# Antibody mutations at a helix-and-loop site on an Enterobacteriaceae integrase

A single phenylalanine stood out at the modelled antibody site on the target, an integrase from Enterobacteriaceae. It sat on a helix, in a surface that mixed hydrophobic and acidic side chains. All structures and changes in binding described here came from computation, and none from measurement.

Target sequence: MNAFPTRHEIASIINRLKTGAVDRTYAAQWAFSIIDADDIRVTDQVAWKVIQSLGAVDLPSSDRDYLYGIDDLNDWLRLLES

Starting antibody Fv: VH: QVQLQESGPGLVKPSETLSLTCTVSGFSLGGYFWHWVRQAPGKGLEWLGVIDQEGNTVYNTPFTSRLTISVDTSKNQFSLKLSSVTAADTAVYYCARAYGFVLGHWGQGTLVTVSS VL: EIVLTQSPDFQSVTPKEKVTITCRASQSVRNKVHWYQQKPDQSPKLLIKHASTLHSGIPSRFSGSGSGTDFTLTINSLEAEDAATYYCQQVKSLPFTFGQGTKLEIK

Co-folded model of the target and the binder:
């Protein structure tokens, strides 16, 4: 992937994750394809912050299944609307 | 060109708290994941923990009772405190910048010796 | 705890040869394996991420493969500068673990 995604595209992935249309592995790998891009140009720092969080969405936690839960996903969506 | 530099005392007495700071230059702490990894002399690597862009931490299971990672955004620093140390905690300590758990940038490492 | 067992522990190698290092996980880690290179008295350096993705700036002679429990790091035409210790790491489940390391030396 050569182009930095729009906030709408990022929000679409997060909403599909919330509904179960995609799983955490898919969402994290999608985000990593953007993070790993050699020539990525970051012009939206809020979107960049959310993408890096999304790239870690499948990470485990010591006291629950995952580090990030539904409240975190909703917070990310809220950041994208600002 | 991000650079990470570990600093702190090279000698710590048993039962005391090991305290290290990683100073980041070239970039802000926000938007990335910040890790600590150590390596006992002649041994392999051991992951200790991570702090995210919101201050959430994940500690490796053996360290959950002794380890604290914190961030000071005004100084562009993140820190490690490891309490109740023993000789088994003697190691080179590395800080690292990552996206998620992929550690792409590492500091030079600093040796901490635990000895009376 | 997921144990990563690397093979071999040590290998003396001739330049230009193909070198294969394996990493076997005690249970499935899917593709959550990364490979690091550590030269003497240096910090580790990321080579391969997510089992098979070459990290930016790493020479194309390095490649990674595998999924599940069996992973391989390959150096297709070894160069003298590749003398180092190589570590695999799993980040599927806590506690996160590294393999014990594979040391390569030049003959």
């Amino acid at each position: 992937m050569n182009a930095f995604p729009t906030r709408h595209e990022i929000a679409s992935i997060i909403n599909r994750l919330k509904t179960g249309a995609v799983d955490r592995t898919y969402a994290a790998q999608w985000a990593f394809s953007i993070i790993d891009a050699d020539d990525i140009r970051v012009t939206d720092q809020v979107a960049w912050k959310v993408i890096q969080s999304l790239g870690a969405v499948d990470l485990p936690s010591s006291d629950r299944d995952y580090l990030y839960g539904i409240d975190d996903l909703n917070d990310w969506l809220r950041l994208l609307e600002s | 060109q991000v650079q990470l530099q570990e600093s702190g005392p090279g000698l710590v007495k048993p039962s005391e708290t090991l305290s290290l700071t990683c100073t980041v230059s070239g970039f802000s702490l926000g938007g990335y994941f910040w890790h600590w990894v150590r390596q006992a002399p002649g041994k392999g690597l051991e992951w200790l923990g991570v702090i995210d862009q919101e201050g959430n931490t994940v500690y490796n299971t053996p360290f959950t009772s002794r380890l604290t990672i914190s961030v000071d955004t005004s100084k562009n620093q993140f820190s490690l405190k490891l309490s109740s140390v023993t000789a088994a905690d003697t190691a080179v300590y590395y800080c690292a910048r990552a996206y998620g758990f992929v550690l792409g940038h590492w500091g030079q490492g600093t040796l901490v010796t635990v000895s009376s | 705890e997921i144990v990563l067992t690397q093979s071999p522990d040590f290998q003396s190698v001739t330049p230009k040869e193909k070198v294969t290092i394996t990493c076997r996980a005690s249970q499935s880690v899917r593709n959550k394996v990364h490979w690091y290179q550590q030269k003497p008295d240096q910090s580790p350096k990321l080579l391969i991420k997510h089992a098979s993705t070459l990290h930016s700036g790493i020479p194309s002679r390095f490649s990674g493969s595998g999924s599940g429990t069996d992973f391989t790091l390959t150096i297709n035409s070894l160069e003298a500068e590749d003398a180092a210790t190589y570590y695999c790491q799993q980040v599927k489940s806590l506690p996160f673990t590294f393999g014990q390391g594979t040391k390569l030396e030049i003959k």

Residues were numbered sequentially along each chain. Initially, VH Tyr99, VH Val102 and VL His50 rested against target Phe32, while VL Lys49 and Lys32 formed salt bridges with target Asp36 and Asp58, respectively. Each candidate was made from, and compared with, the best design so far, called the working design.

## Candidate 1: VH G100S / VL K32Y

VH G100S / VL K32Y scored far below the working design. In CDR-H3, Gly100 had grazed target Ala56 and Leu59, and in CDR-L1, Lys32 had paired with target Asp58. Removing that positive charge may have been costly, but the candidate could not be placed reliably.

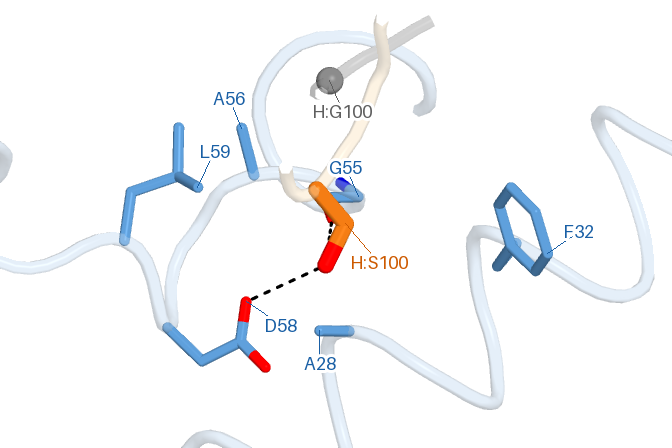
VH G100S near target Gly55, Ala56, Asp58 and Leu59, with the old residue gray, the new one orange and target residues blue. In every panel, a dashed line is a polar contact in that particular model; only those that persist from model to model count as bonds in the text.

## Candidate 2: VH G100S/V102T

The predicted effect of VH G100S/V102T was strongly negative. VH Val102 had leaned on target Phe32, and threonine's hydroxyl may have suited that ring less than valine's methyl group. No dependable model emerged to separate the mutations.

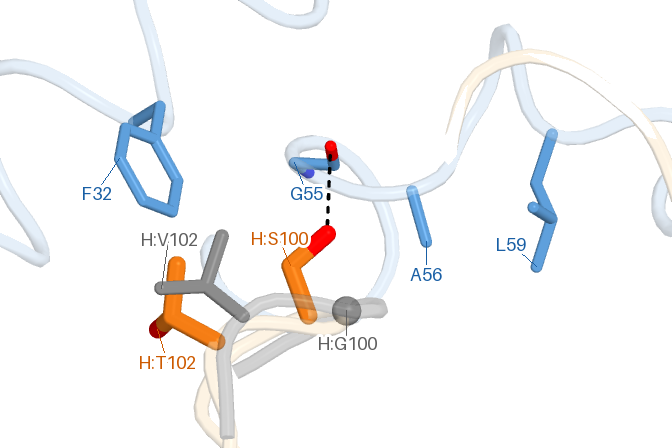
VH G100S/V102T with target Phe32, Gly55, Ala56 and Leu59.

## Candidate 3: VH F33N / VL R30E

VH F33N / VL R30E fell far below the working design. CDR-H1 lost the ring that lay against target Ala56, and CDR-L1 reversed a charge at the edge of target Thr25. Either could have mattered, and the new contacts were uncertain.

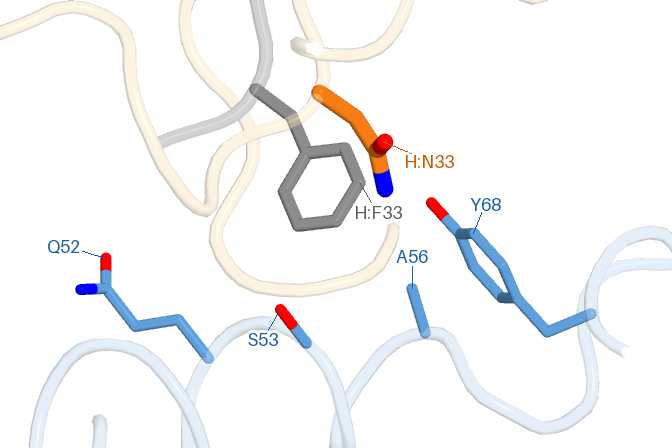
VH F33N among target Gln52, Ser53, Ala56 and Tyr68.

## Candidate 4: VH Y99D/V102T

VH Y99D/V102T had a negative predicted effect. VH Tyr99 had covered target Phe32 and Ile35 and hydrogen-bonded to Asp36. Making both CDR-H3 positions more polar plausibly weakened this packing, although the resulting orientation was unclear.

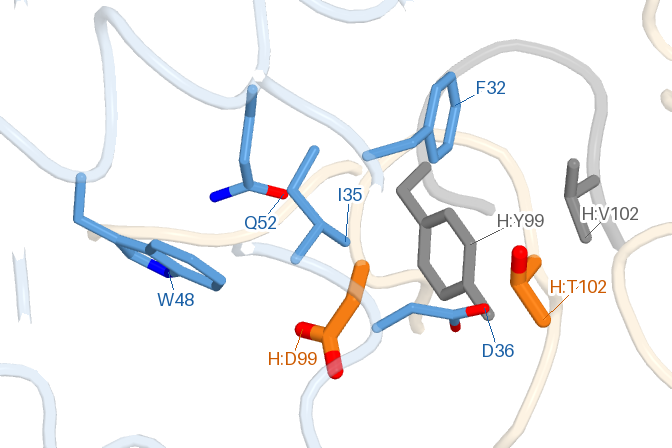
VH Y99D/V102T beside target Phe32, Ile35, Asp36 and Trp48.

## Candidate 5: VH V102Q / VL K49D

With VH V102Q / VL K49D, the antibody scored far below the working design. Framework residue VL Lys49 had complemented target Asp36, which an aspartate would probably repel. Glutamine also replaced a hydrophobic partner of target Phe32. The complex could not be modelled with confidence.

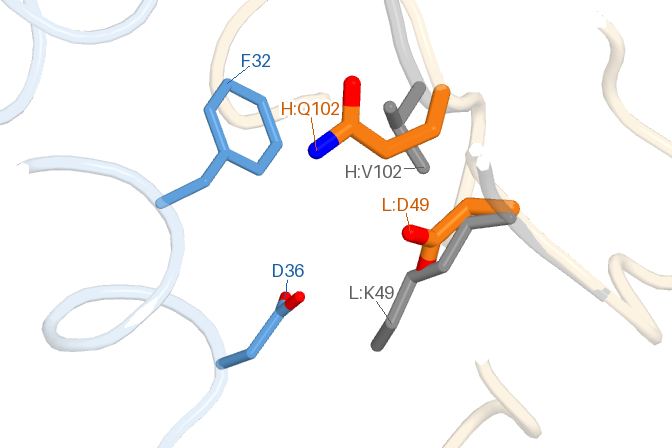
VH V102Q / VL K49D laid onto the earlier pose, with target Phe32 and Asp36.

## Candidate 6: VH Y32R/G100R

A large negative effect was predicted for VH Y32R/G100R. One arginine displaced the CDR-H1 ring resting on target Gln52, and the other replaced the glycine near target Ala56 and Leu59. Lost packing or crowding could have been responsible, but no trustworthy structure showed either.

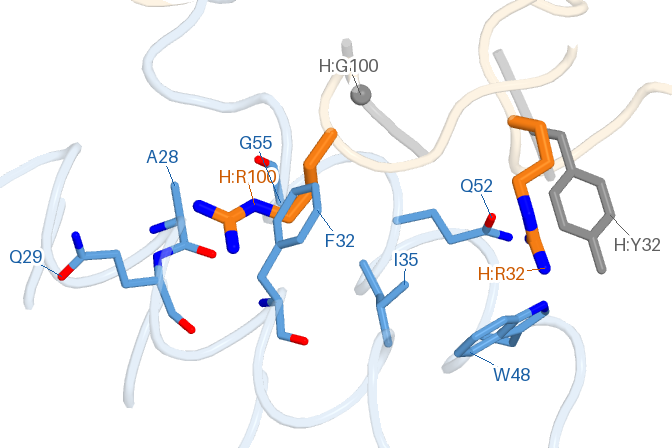
VH Y32R/G100R superimposed on the earlier pose, near target Phe32, Trp48, Gln52 and Gly55.

## Candidate 7: VH E54T/Y99M/G100H

VH E54T/Y99M/G100H scored below the working design. CDR-H2 Glu54 had made no consistent contact, so suspicion fell on CDR-H3. Methionine lacked the hydroxyl that had bonded to target Asp36, and histidine added bulk where glycine had brushed target Ala56. Their positions remained unresolved.

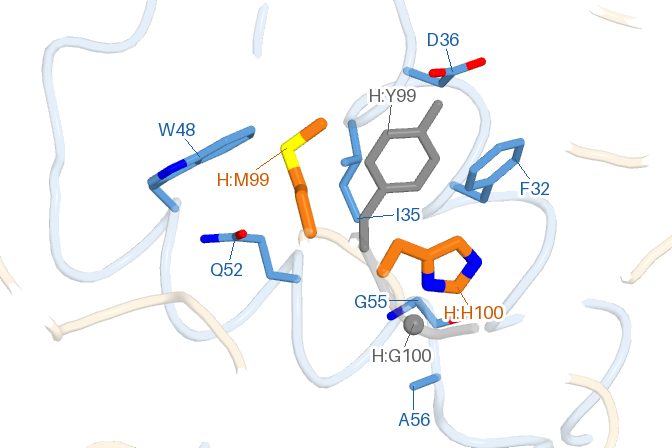
VH Y99M/G100H with target Phe32, Ile35, Asp36 and Ala56.

## Candidate 8: VH N56D/Y99T

For VH N56D/Y99T, the predicted effect was negative. CDR-H2 Asn56 had only skimmed target Leu67 and Tyr68. Threonine was perhaps too short to reproduce the tyrosine's contacts with target Phe32, Ile35 and Asp36, though the model was too uncertain to tell.

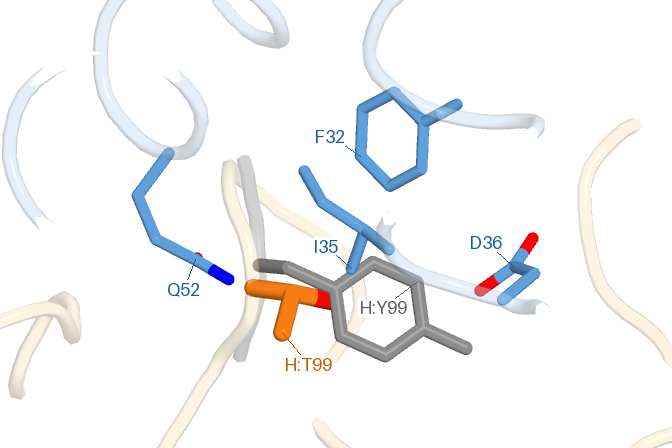
VH Y99T near target Phe32, Ile35, Asp36 and Gln52.

## Candidate 9: VH F33I / VL L94N

VH F33I / VL L94N came in below the working design. VH Phe33 had met target Ala56, and CDR-L3 Leu94 had lain along target Ser61 and Ser62. Both mutations reduced nonpolar surface, a possible cause that no reliable pose could confirm.

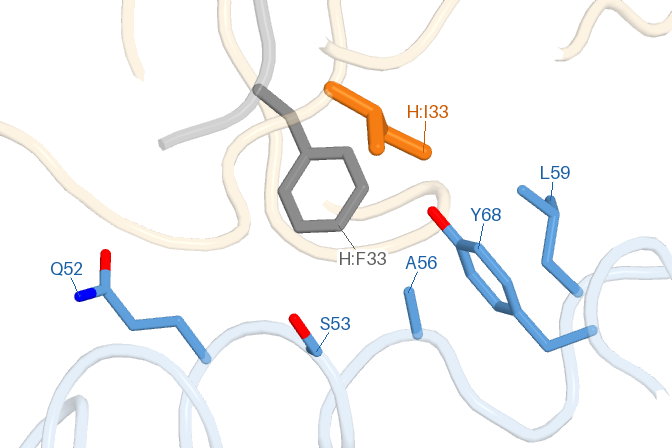
VH F33I among target Gln52, Ala56, Leu59 and Tyr68.

## Candidate 10: VH F33N/T57L / VL T53R

VH F33N/T57L / VL T53R scored about level with the working design and was not kept. Neither new VH residue held a steady contact, whereas their predecessors had reached target Ala56 and, faintly, Leu67. In CDR-L2, Arg53 turned a marginal contact with target Asp36 into a salt bridge.

The antibody shifted, gaining a VH Gly31 backbone hydrogen bond to target Trp48 and packing between VH Gln53 and target Gln52 and Ser53. VH Tyr32, VL Leu94 and VL Phe96 parted from target Gln52, Ser62 and Pro60, respectively. Gains and losses apparently balanced.

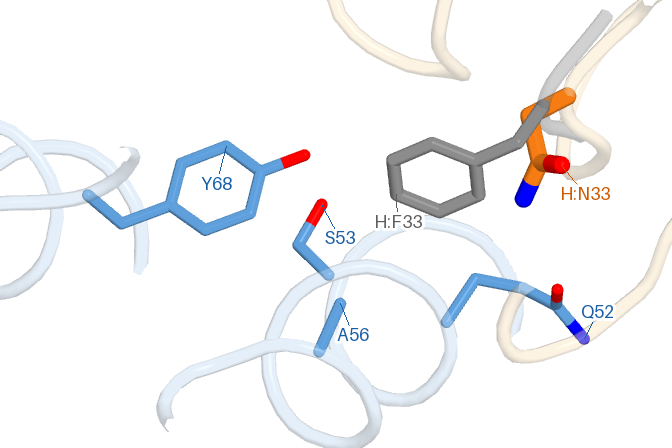
VH F33N with target Gln52, Ser53, Ala56 and Tyr68.

## Candidate 11: VH N56W/V102S / VL K92F

The prediction for VH N56W/V102S / VL K92F was strongly negative. Large aromatics replaced VH Asn56, near target Leu67 and Tyr68, and VL Lys92, near target Pro60, where contact had been slight. Serine removed the valine beside target Phe32. With no settled geometry, the cause stayed open.

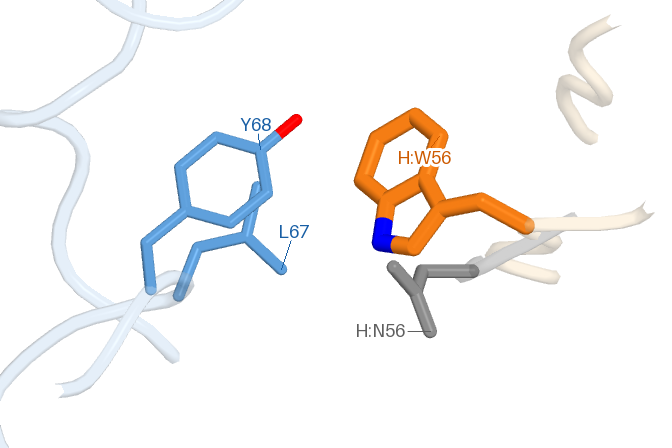
VH N56W beside target Leu67 and Tyr68.

## Candidate 12: VH V58W/Y99L

VH V58W/Y99L scored below the working design, which was still the starting antibody. Tryptophan may have been too large where CDR-H2 Val58 had met target Leu67, and leucine could not supply the tyrosine's hydrogen bond to target Asp36. Neither could be located with confidence.

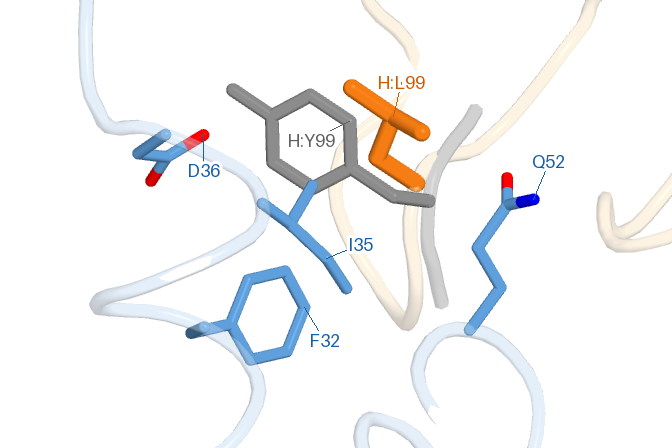
VH Y99L with target Phe32, Ile35, Asp36 and Gln52.

## Candidate 13: VH G100S/F101R / VL K32Y

VH G100S/F101R / VL K32Y scored far above the working design and replaced it. VH Arg101 kept the phenylalanine's contact with target Leu59, and also lay against Phe32, hydrogen-bonded to the Gly55 backbone and formed a salt bridge with Asp58. VL Tyr32 exchanged the lysine's salt bridge for a hydrogen bond to target Asp58, resting against that residue and Phe32. Unlike the loosely engaged glycine, VH Ser100 hydrogen-bonded to the target backbone at Gln52, Gly55 and Ala56.

As the pose shifted, VH Tyr99 and Val102 left target Phe32, and VH Val58 left target Leu67. VL Lys49 and His50 gained hydrogen bonds to target Asp36, and VH Phe33 reached target Gln52.

Only F101R distinguished this candidate from candidate 1, so it accounted for the reversal in that background. Arginine plausibly took over charge pairing with target Asp58, allowing the serine and tyrosine to contribute. It was never tested alone.

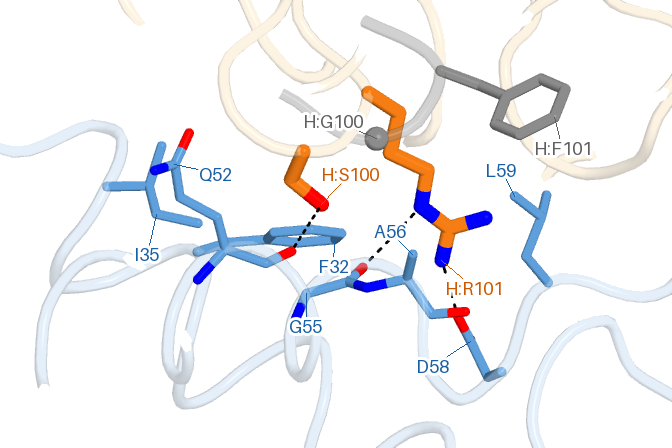
VH G100S/F101R among target Phe32, Gln52, Gly55, Asp58 and Leu59.

## Candidate 14: VH G31D / VL F96Y

VH G31D / VL F96Y had a positive predicted effect, and both mutations were carried forward. CDR-H1 Asp31 retained the glycine's backbone hydrogen bond to target Gln52, and CDR-L3 Tyr96 stayed against target Leu59, as the phenylalanine had. The VH Gly30 backbone gained a hydrogen bond to target Lys49, while VH Tyr99 and Ser100 lost packing with target Trp48 and Gly55, respectively. These changes did not clearly explain the gain.

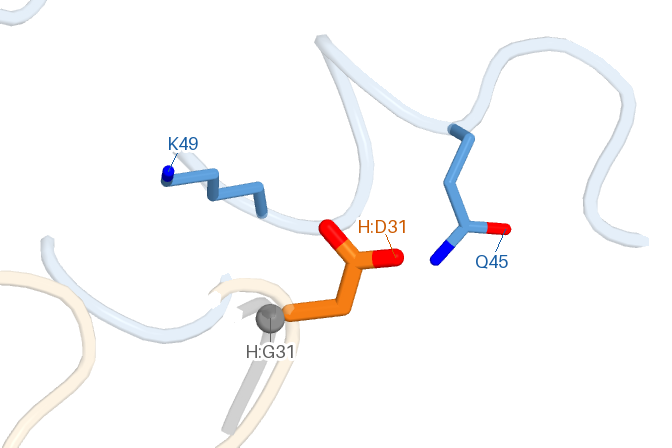
VH G31D near target Gln45 and Lys49.

## Candidate 15: VH Y99D/V102I

VH Y99D/V102I scored above the working design and was adopted. VH Tyr99 had been resting on target Ile35 and Gln52, whereas Asp99 lay against target Trp48. VH Ile102 remained peripheral, grazing target Ile35 as well as Asp36. Elsewhere, VH Asp31 gained a hydrogen bond to target Gln45, and VL Lys49 a salt bridge with target Asp38.

Y99D had also appeared in the lower-scoring candidate 4. The tyrosine may have become dispensable once other residues covered target Phe32, but the accompanying mutation differed too, so neither change could be credited alone.

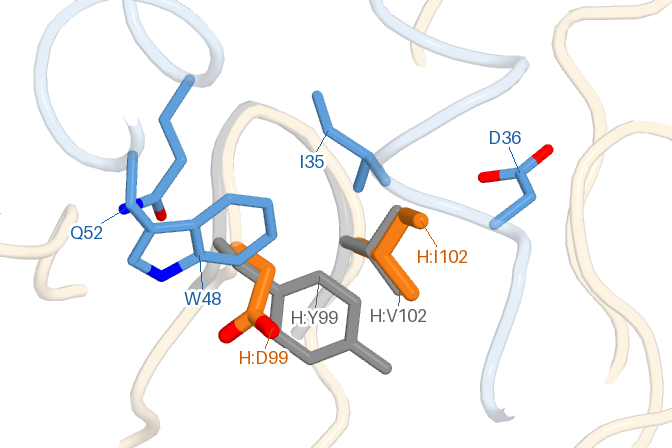
VH Y99D/V102I with target Ile35, Asp36, Trp48 and Gln52.

## VH G31D/Y99D/G100S/F101R/V102I / VL K32Y/F96Y

The best design overall combined the mutations of candidates 13, 14 and 15 and scored far above the start, with a confidently predicted interface.

Final sequence: VH: QVQLQESGPGLVKPSETLSLTCTVSGFSLGDYFWHWVRQAPGKGLEWLGVIDQEGNTVYNTPFTSRLTISVDTSKNQFSLKLSSVTAADTAVYYCARADSRILGHWGQGTLVTVSS VL: EIVLTQSPDFQSVTPKEKVTITCRASQSVRNYVHWYQQKPDQSPKLLIKHASTLHSGIPSRFSGSGSGTDFTLTINSLEAEDAATYYCQQVKSLPYTFGQGTKLEIK

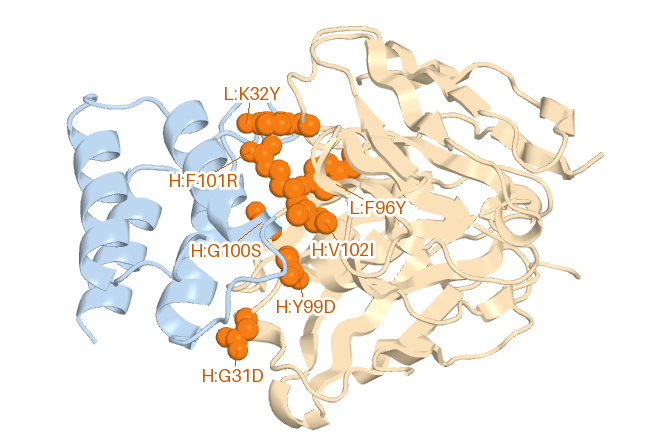
The final complex, with the target pale blue, the antibody pale orange and side chains that differ from the start as orange spheres.

The predictions favored an interface built around target Phe32, Asp58 and Leu59. A long, positively charged arginine at VH 101 reached all three, supported by a hydroxyl-bearing aromatic at VL 32 and nonpolar packing from VL Leu94 and Tyr96. Around target Gln52, they favored aromatics at VH 32 and 33 and, alongside the arginine, a small hydrogen-bonding serine at VH 100. Target Asp36 and Asp38 were suited by positive charge at VL 49, with VL His50 adding a hydrogen bond to the former.

Although the mutations came in groups, the predictions argued against leaving target Asp58 without a cation, placing an acid at VL 49, adding bulk at VH 100 or making VH 102 polar. Replacing VH Tyr99 was favored only after target Phe32 had acquired new partners.